# Mutating an antibody Fv against a DUF1488 protein

The target, a DUF1488 domain-containing protein from the pseudomallei group: MSVMKISFPQDPPPEYCARDLVVAFPALVDGEYVQCAITAEALEDHFGAASLKEDDLLTAFDLHRGKIEHAARRMLDEIGGKPVLLHSGFFRFLYE

The starting Fv: VH: QITLKESGPTLVKPTQTLTLTCTVSGFSLARYGVHWIRQPPGKALEWLGVIWSDGDTDYNAAFMSRLTITKDNSKNQVVLTMNNMDPVDTATYYCARDSAVTLGFAYWGQGTLVTVSS VL: DIQMTQSPSSLSASVGDRVTITCKASQDISGYLAWYQQKPGKAPKLLIYDASKRHTGVPDRFSGSGYGTDFTFTISSLQPEDIATYFCQQLSNYHGTFGQGTKLEIK

Structure prediction before any mutation:
């Protein structure tokens, strides 16, 4: 079993990217940044975002940060520390 | 709108302590870290250090013995202190904020030139 | 420490020319590379992140490519306002090592 040292630093804080329609939140994997993101749709579908507006997406992220980071950690472990995109389909499978 | 602005003395004598203040607007120091970068005339940018949102700091090993970064969240100020200045420390000093989207420095102050000479 | 070697150190070109600048990292940084433009007396301006993504408001004549250790920055058709020094920066960690810069001048 590979044991990567994964953490989710408080800085830089989660940020909305209008270009890609995601909230970005980098991880540190063995001391190096790996980009993680969750789609606006996933935040609305699975985490109660009130709308697709930036403030609503960030509020939903902040309220559910632990669960989102846990999902990101599982994906980072599974794909070997590569960049992670958490979309609605992922959470549907996670809860099966 | 996000802004950062460096202020402090423009001339420092060798062995003196440099103190620079970065005043920020448009974001909270309780949520974002602020980095210090310098650029000697005609040379590459050098990362000096960072103060994180929680007040922890990290410094470039080359400077850590004489570099201290502090902040006051309520005043929107980040302070760089560098002891024992030398003419080789002549540079433009910048403060900057990173971004989770880009991982780079999307926001910079305009910089302040500090000359170290007798 | 990750070293960034940028070339050339200076470049002279005509308006309308294609300009290419390269950066080489001393170790694999995946796609975590930024390019900055710095005009005299001003702070760097972020142009490209993640090796190839243009930052908001950056004209499409500016582009980047590369993965791993070898990276390229291109201005497809040089404009007079593009006179500046250009820097790369590795983004694999928060120390963000910078290249030494390429000074671009118009002939």
């Amino acid at each position: 079993m590979s044991v990567m040292k994964i953490s989710f630093p408080q800085d830089p804080p989660p940020e909305y990217c209008a270009r890609d329609l995601v909230v970005a939140f980098p991880a540190l994997v063995d001391g190096e940044y790996v980009q993680c993101a969750i789609t606006a749709e996933a935040l609305e579908d699975h985490f109660g975002a009130a709308s697709l507006k930036e403030d609503d997406l960030l509020t939903a992220f902040d309220l559910h940060r632990g669960k989102i980071e846990h999902a990101a950690r599982r994906m980072l472990d599974e794909i070997g520390g590569k960049p992670v995109l958490l979309h609605s389909g992922f959470f549907r499978f996670l809860y099966e | 709108q996000i802004t950062l602005k460096e202020s402090g003395p423009t001339l420092v004598k060798p062995t003196q302590t440099l103190t620079l203040t970065c005043t920020v607007s448009g974001f909270s120091l309780a949520r974002y870290g602020v980095h210090w970068i310098r650029q000697p005339p005609g040379k590459a940018l050098e990362w000096l250090g960072v103060i994180w949102s929680d007040g922890d700091t990290d410094y470039n090993a080359a400077f850590m013995s004489r570099l201290t970064i502090t902040k006051d969240n309520s005043k929107n100020q980040v302070v760089l202190t560098m002891n024992n200045m030398d003419p080789v420390d002549t540079a433009t000093y910048y403060c900057a904020r990173d971004s989770a989207v880009t991982l780079g420095f999307a926001y910079w102050g305009q910089g302040t030139l500090v000359t170290v000479s007798s | 420490d990750i070293q960034m070697t940028q070339s050339p150190s200076s470049l002279s070109a005509s308006v309308g020319d294609r300009v290419t600048i390269t950066c080489k990292a001393s170790q694999d940084i995946s796609g975590y590379l930024a390019w900055y433009q710095q005009k005299p007396g001003k702070a760097p301006k972020l142009l490209i992140y993640d090796a190839s993504k243009r930052h908001t408001g950056v004209p499409d004549r500016f582009s980047g490519s590369g993965y791993g250790t070898d990276f390229t920055f291109t201005i497809s058709s040089l404009q007079p306002e593009d006179i500046a020094t250009y820097f790369c920066q590795q983004l694999s960690n928060y120390h963000g090592t910078f290249g030494q810069g390429t000074k671009l001048e118009i002939k």

Nothing was tested at the bench: all structures and binding effects were computed. Numbering is sequential along each chain. Binder residues carry HC (heavy chain) or LC (light chain), and unprefixed residues belong to the target.

The site combined acidic side chains with proline and aromatic rings. In the starting model, HC G33, HC W52 and HC S53 gathered around loop residue D11, while HC Y32 lay against P13. CDR-H3 covered P12, C17, P26 and Y33 and hydrogen-bonded to E15 and Q35. The light chain met the stretch from E32 to Q35, and LC K53 formed a salt bridge with D20.

## HC R31D + LC N93R + LC Y94V

This candidate scored below the starting design. In CDR-H1, HC R31 had brushed Q10, D11, P13, P14 and D62, whereas aspartate reached only D11 and P13. In CDR-L3, LC R93 gained a salt bridge with E32 and LC V94 still rested on Y33, although HC L103 no longer did. An acid near D11 may have offset the new salt bridge, but the mutations were not tested separately.

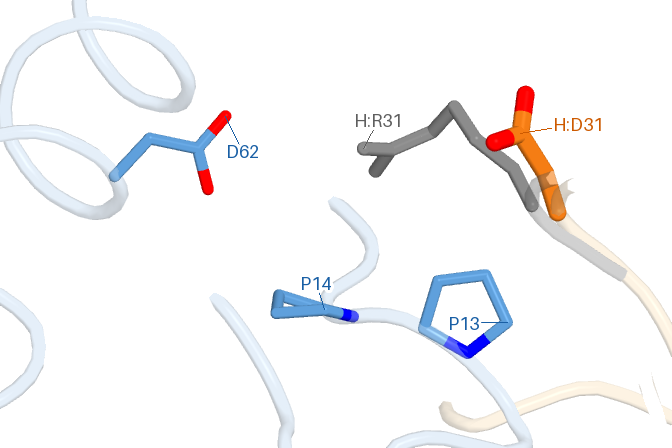
HC R31D near P13, P14 and D62, with the old side chain gray, the new one orange and target residues blue. Only one of the repeated predictions is pictured each time, with dashes for its possible hydrogen bonds; the text goes by what most predictions agree on, which may be fewer bonds.

## HC D54Y + HC R97H + LC S92Y

Predicted binding was far weaker than for the start. HC D54 and HC R97 had only grazed Q10 and E15, respectively, but LC S92 had hydrogen-bonded to E32 and paired its backbone with that of Y33. A tyrosine might crowd that close approach, though the candidate gave no reliable complex to inspect.

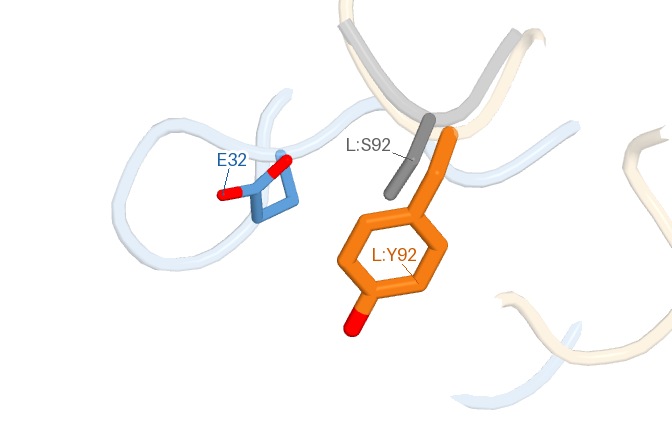
LC S92Y beside target E32.

## HC S53I + HC S99D + LC N93T

The result was a large predicted loss against the start, with the binding geometry unresolved. Isoleucine removed the CDR-H2 hydroxyl that HC S53 had offered to D11. In CDR-H3, aspartate put a negative charge where HC S99 had hydrogen-bonded to E15. Either could plausibly spoil recognition of these acids, while LC N93 had been peripheral.

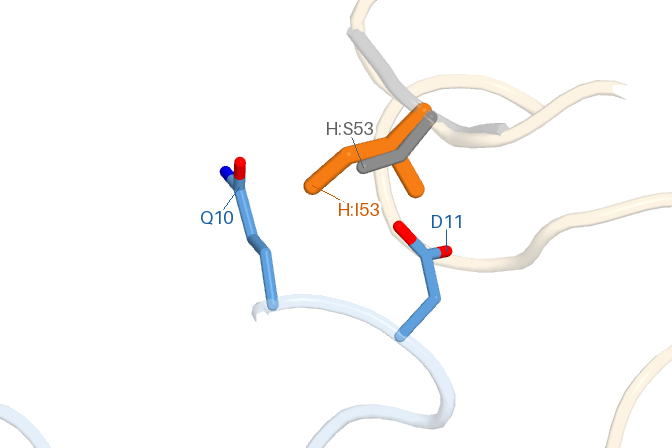
HC S53I overlaid on the earlier pose, with target Q10 and D11.

## LC Y49F + LC S92T + LC Y94W

Predicted affinity was much lower than the starting design's, and the Fv could not be placed with confidence. Framework residue LC Y49 had only skimmed R19. The other mutations enlarged CDR-L3 side chains already touching E32 and Y33, so crowding along that strand was a possible cause.

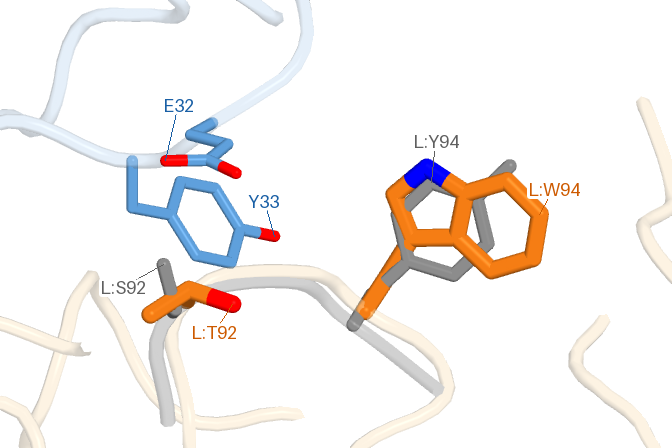
LC Y94W + LC S92T overlaid on the earlier pose, with target E32 and Y33.

## HC R97T + HC V101T + LC Y32T

These mutations were predicted to diminish binding sharply, leaving the start as the best design so far. HC V101 had packed against E15 and C17, LC Y32 had hydrogen-bonded to the Q35 backbone, and HC R97 had made little contact. No dependable pose emerged. Threonine keeps valine's shape but adds polarity, and it was probably too short to replace the tyrosine's bond.

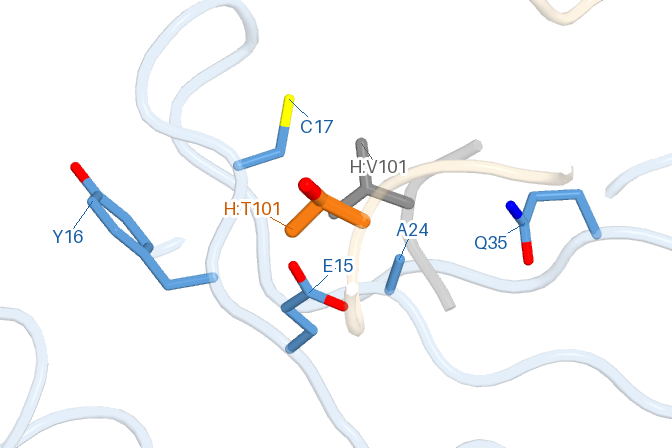
HC V101T overlaid on the earlier pose, with target E15, Y16, C17, A24 and Q35.

## HC D56S + LC N93S + LC Y94V

This candidate scored above the start, and all three mutations were carried forward. Neither HC D56 nor its replacement held a steady contact, LC S93 lightly touched Y33, and LC V94 preserved packing on that ring. LC Y32 gained packing against Q35, while HC L103 lost it against Y33. Removing a negative charge may have suited the acidic site. LC Y94V had also appeared in a losing candidate, so it did not ensure a gain by itself.

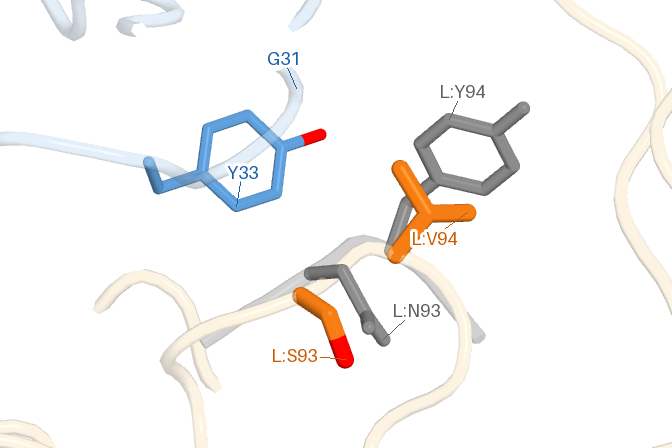
LC Y94V + LC N93S beside target G31 and Y33.

## HC R31D + HC S53G + LC Y49L

Against the new best design so far, predicted binding was far weaker, and no pose was trustworthy. Glycine removed the HC S53 hydroxyl that bonded to D11, and HC R31D again brought an acid toward that aspartate. Both may have loosened the hold on this loop. LC Y49 had merely brushed C17 and R19.

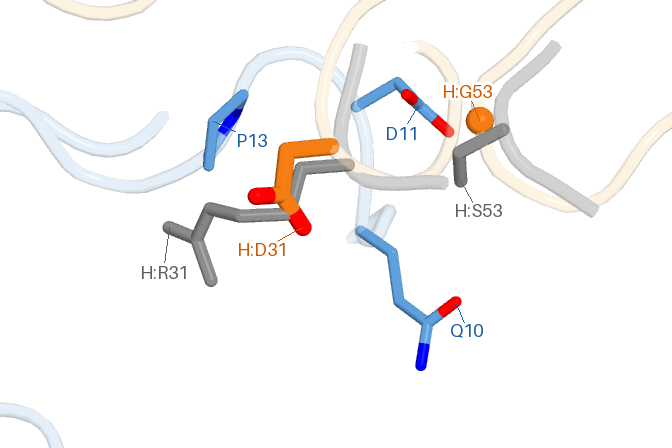
HC R31D + HC S53G overlaid on the earlier pose, with target Q10, D11 and P13.

## HC V101W + HC L103N + LC L91Y

A large predicted loss followed, with the complex left uncertain. HC V101 had fitted against E15 and C17, and HC L103 against P26 and Q35. Tryptophan was perhaps too bulky for the former patch and asparagine too polar for the latter. LC L91Y also added bulk near Y33.

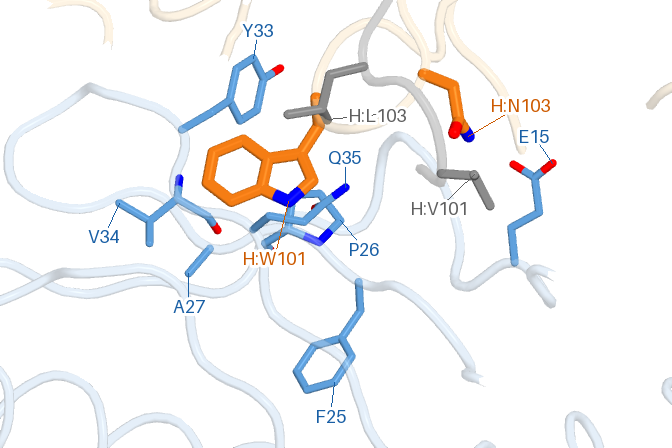
HC V101W + HC L103N overlaid on the earlier pose, with target residues including E15, P26, Y33 and Q35.

## HC S99V + HC A100T + HC L103M

This candidate scored far below the best design so far and lacked a credible pose. Valine could not reproduce the HC S99 side-chain bond to E15. HC A100 had nestled against P12 and A24, with its backbone bonded to E15 and Q35, an arrangement that a branched threonine might disturb. Methionine replaced the leucine lying against P26 and Q35.

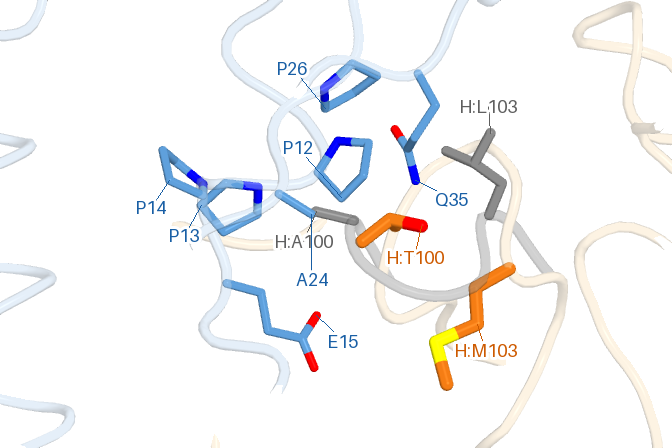
HC A100T + HC L103M overlaid on the earlier pose, with target residues including P12, E15, A24, P26 and Q35.

## LC L91T

LC L91T alone was predicted to boost binding and was kept. Leucine and threonine both made only glancing contact with Y33, but HC A100 now packed against P26 and HC L103 regained Y33. The benefit therefore looked indirect: a smaller CDR-L3 side chain may have let CDR-H3 settle onto the target.

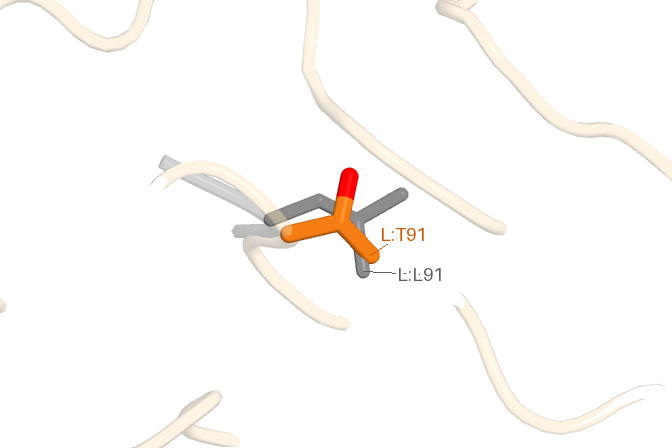
LC L91T, with no target residue near enough to be drawn.

## HC A30T + HC D98L + LC I29F

Predicted affinity was higher again, making this the best design so far. HC D98 had just grazed P12, whereas leucine packed against it, a sensible match for proline's nonpolar ring. LC F29 lightly touched E32, and neighbouring LC S30 gained hydrogen bonds to that glutamate. HC S53 added packing on D11, HC A100 lost it on A24, and HC T30 made no lasting contact. No mutation could be credited separately.

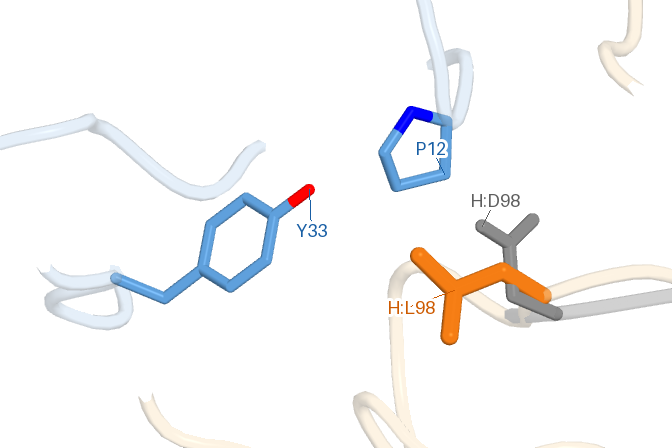
HC D98L beside target P12 and Y33.

## HC R31K + HC G33D + LC F29T

Predicted binding became much weaker. HC G33 had hydrogen-bonded to D11 through its backbone, whereas aspartate pressed a like charge against it, a likely source of repulsion. LC T29 lost touch with E32, and the LC S30 backbone bond to E32 disappeared. Packing of HC S53 on D11 and HC A100 on P26 also went. HC K31 stayed peripheral.

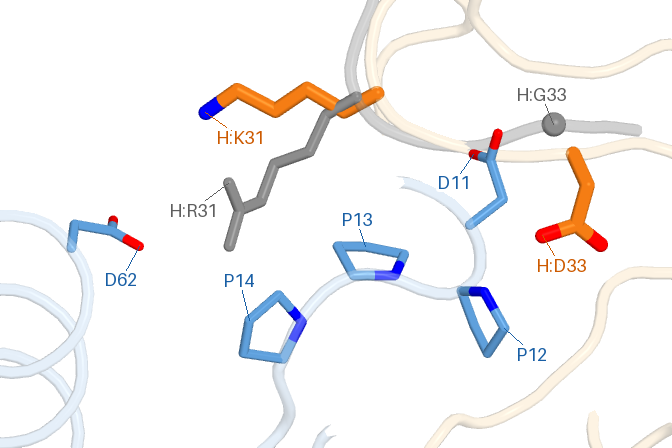
HC R31K + HC G33D beside target D11, P12, P13, P14 and D62.

## HC R31S

HC R31S scored about level with the best design so far and was not adopted. Serine kept the faint contacts with Q10, D11 and P13, dropping only D62. A positive charge seemed dispensable here, although that did not show that a negative one would be tolerated.

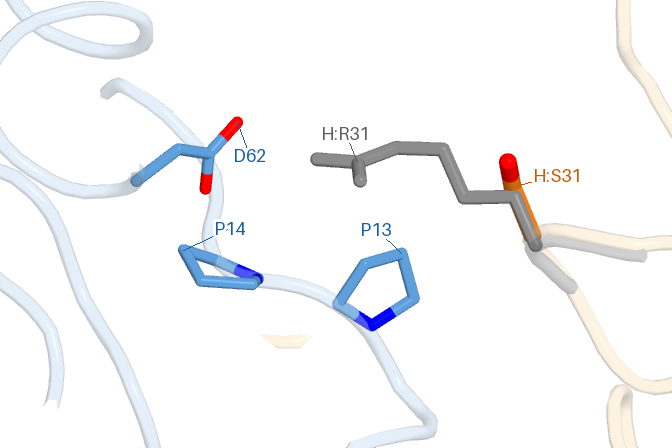
HC R31S beside target P13, P14 and D62.

## HC Y32S + HC A100K + LC S30P

This combination brought a large predicted loss and no convincing complex. Serine removed the ring that had rested on P13, and lysine probably overfilled the space HC A100 occupied against P12 and P26. Proline lacked both the hydroxyl and the backbone NH of LC S30, which had bonded to E32 and Y33.

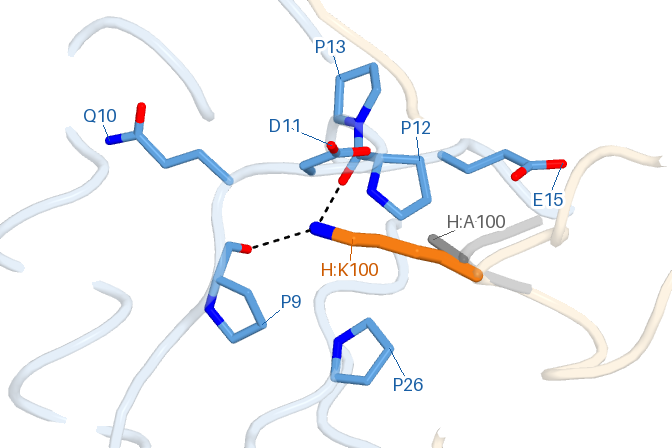
HC A100K among target residues including D11, P12, P13, E15 and P26.

## HC L103T

On its own, HC L103T was predicted to diminish binding greatly. Leucine had packed against P26 and Y33, but threonine only skimmed Q35. HC A100 also lost its packing on P26, and LC S30 lost a bond to E32. New contacts with E15, including a salt bridge from HC R97, did not compensate, suggesting that nonpolar coverage of the rings mattered more.

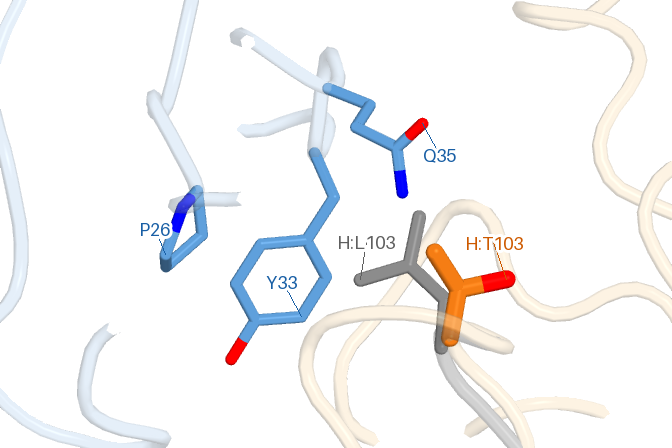
HC L103T beside target P26, Y33 and Q35.

## HC V101N + HC L103I + LC S93Y

This candidate scored far below the best design so far. HC N101 added hydrogen bonds to E15 and the Y16 backbone, and LC Y93 bonded to E32 while packing against it and G31. However, HC I103 lay against Y33 and Q35, with neither it nor HC A100 packing on P26, and LC K53 lost its salt bridge with D20. Extra polar contacts again appeared a poor exchange for what was lost.

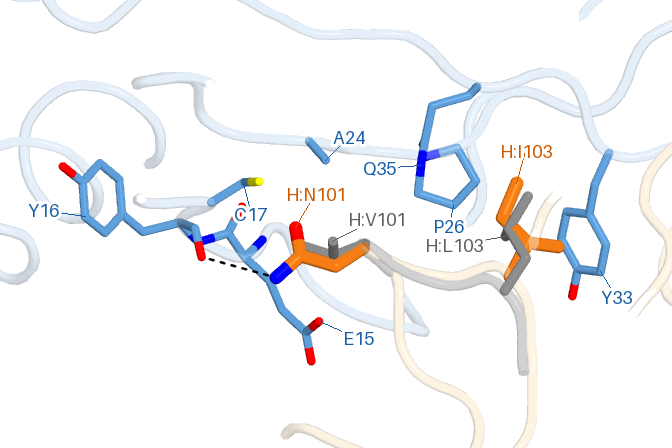
HC V101N + HC L103I among target residues including E15, Y16, P26, Y33 and Q35.

## The resulting design and the target's preferences

The overall best design carried HC A30T + HC D56S + HC D98L + LC I29F + LC L91T + LC N93S + LC Y94V. Its predicted binding was far stronger than the start's, and its interface was modelled with confidence.

Its sequence: VH: QITLKESGPTLVKPTQTLTLTCTVSGFSLTRYGVHWIRQPPGKALEWLGVIWSDGSTDYNAAFMSRLTITKDNSKNQVVLTMNNMDPVDTATYYCARLSAVTLGFAYWGQGTLVTVSS VL: DIQMTQSPSSLSASVGDRVTITCKASQDFSGYLAWYQQKPGKAPKLLIYDASKRHTGVPDRFSGSGYGTDFTFTISSLQPEDIATYFCQQTSSVHGTFGQGTKLEIK

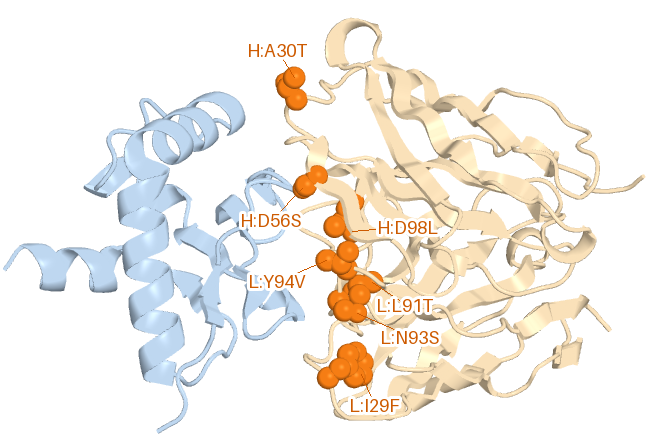
The final complex, with the target pale blue, the binder pale orange and side chains differing from the start as orange spheres.

The predictions favored a closely fitted, largely nonpolar CDR-H3: HC L98 on P12, a small HC A100 against P12 and P26, HC V101 on E15 and C17, and HC L103 across P26 and Y33. Single mutations directly supported leucine over threonine at HC 103 and threonine over leucine at LC 91. The other preferences were inferred from contacts and combined mutations.

Around the target's acids, the models favored small, neutral hydrogen-bonding residues: HC G33 and HC S53 at D11, HC S99 at E15, and LC S30 at E32, with LC S92 pairing with the Y33 backbone. Aromatic HC Y32, HC W52 and LC Y32, compact LC V94, and the LC K53 salt bridge completed the interface. The predictions argued against acids facing D11 or E15, extra bulk at HC 100, HC 101 or LC 92, and giving up P26 packing for additional polar contacts.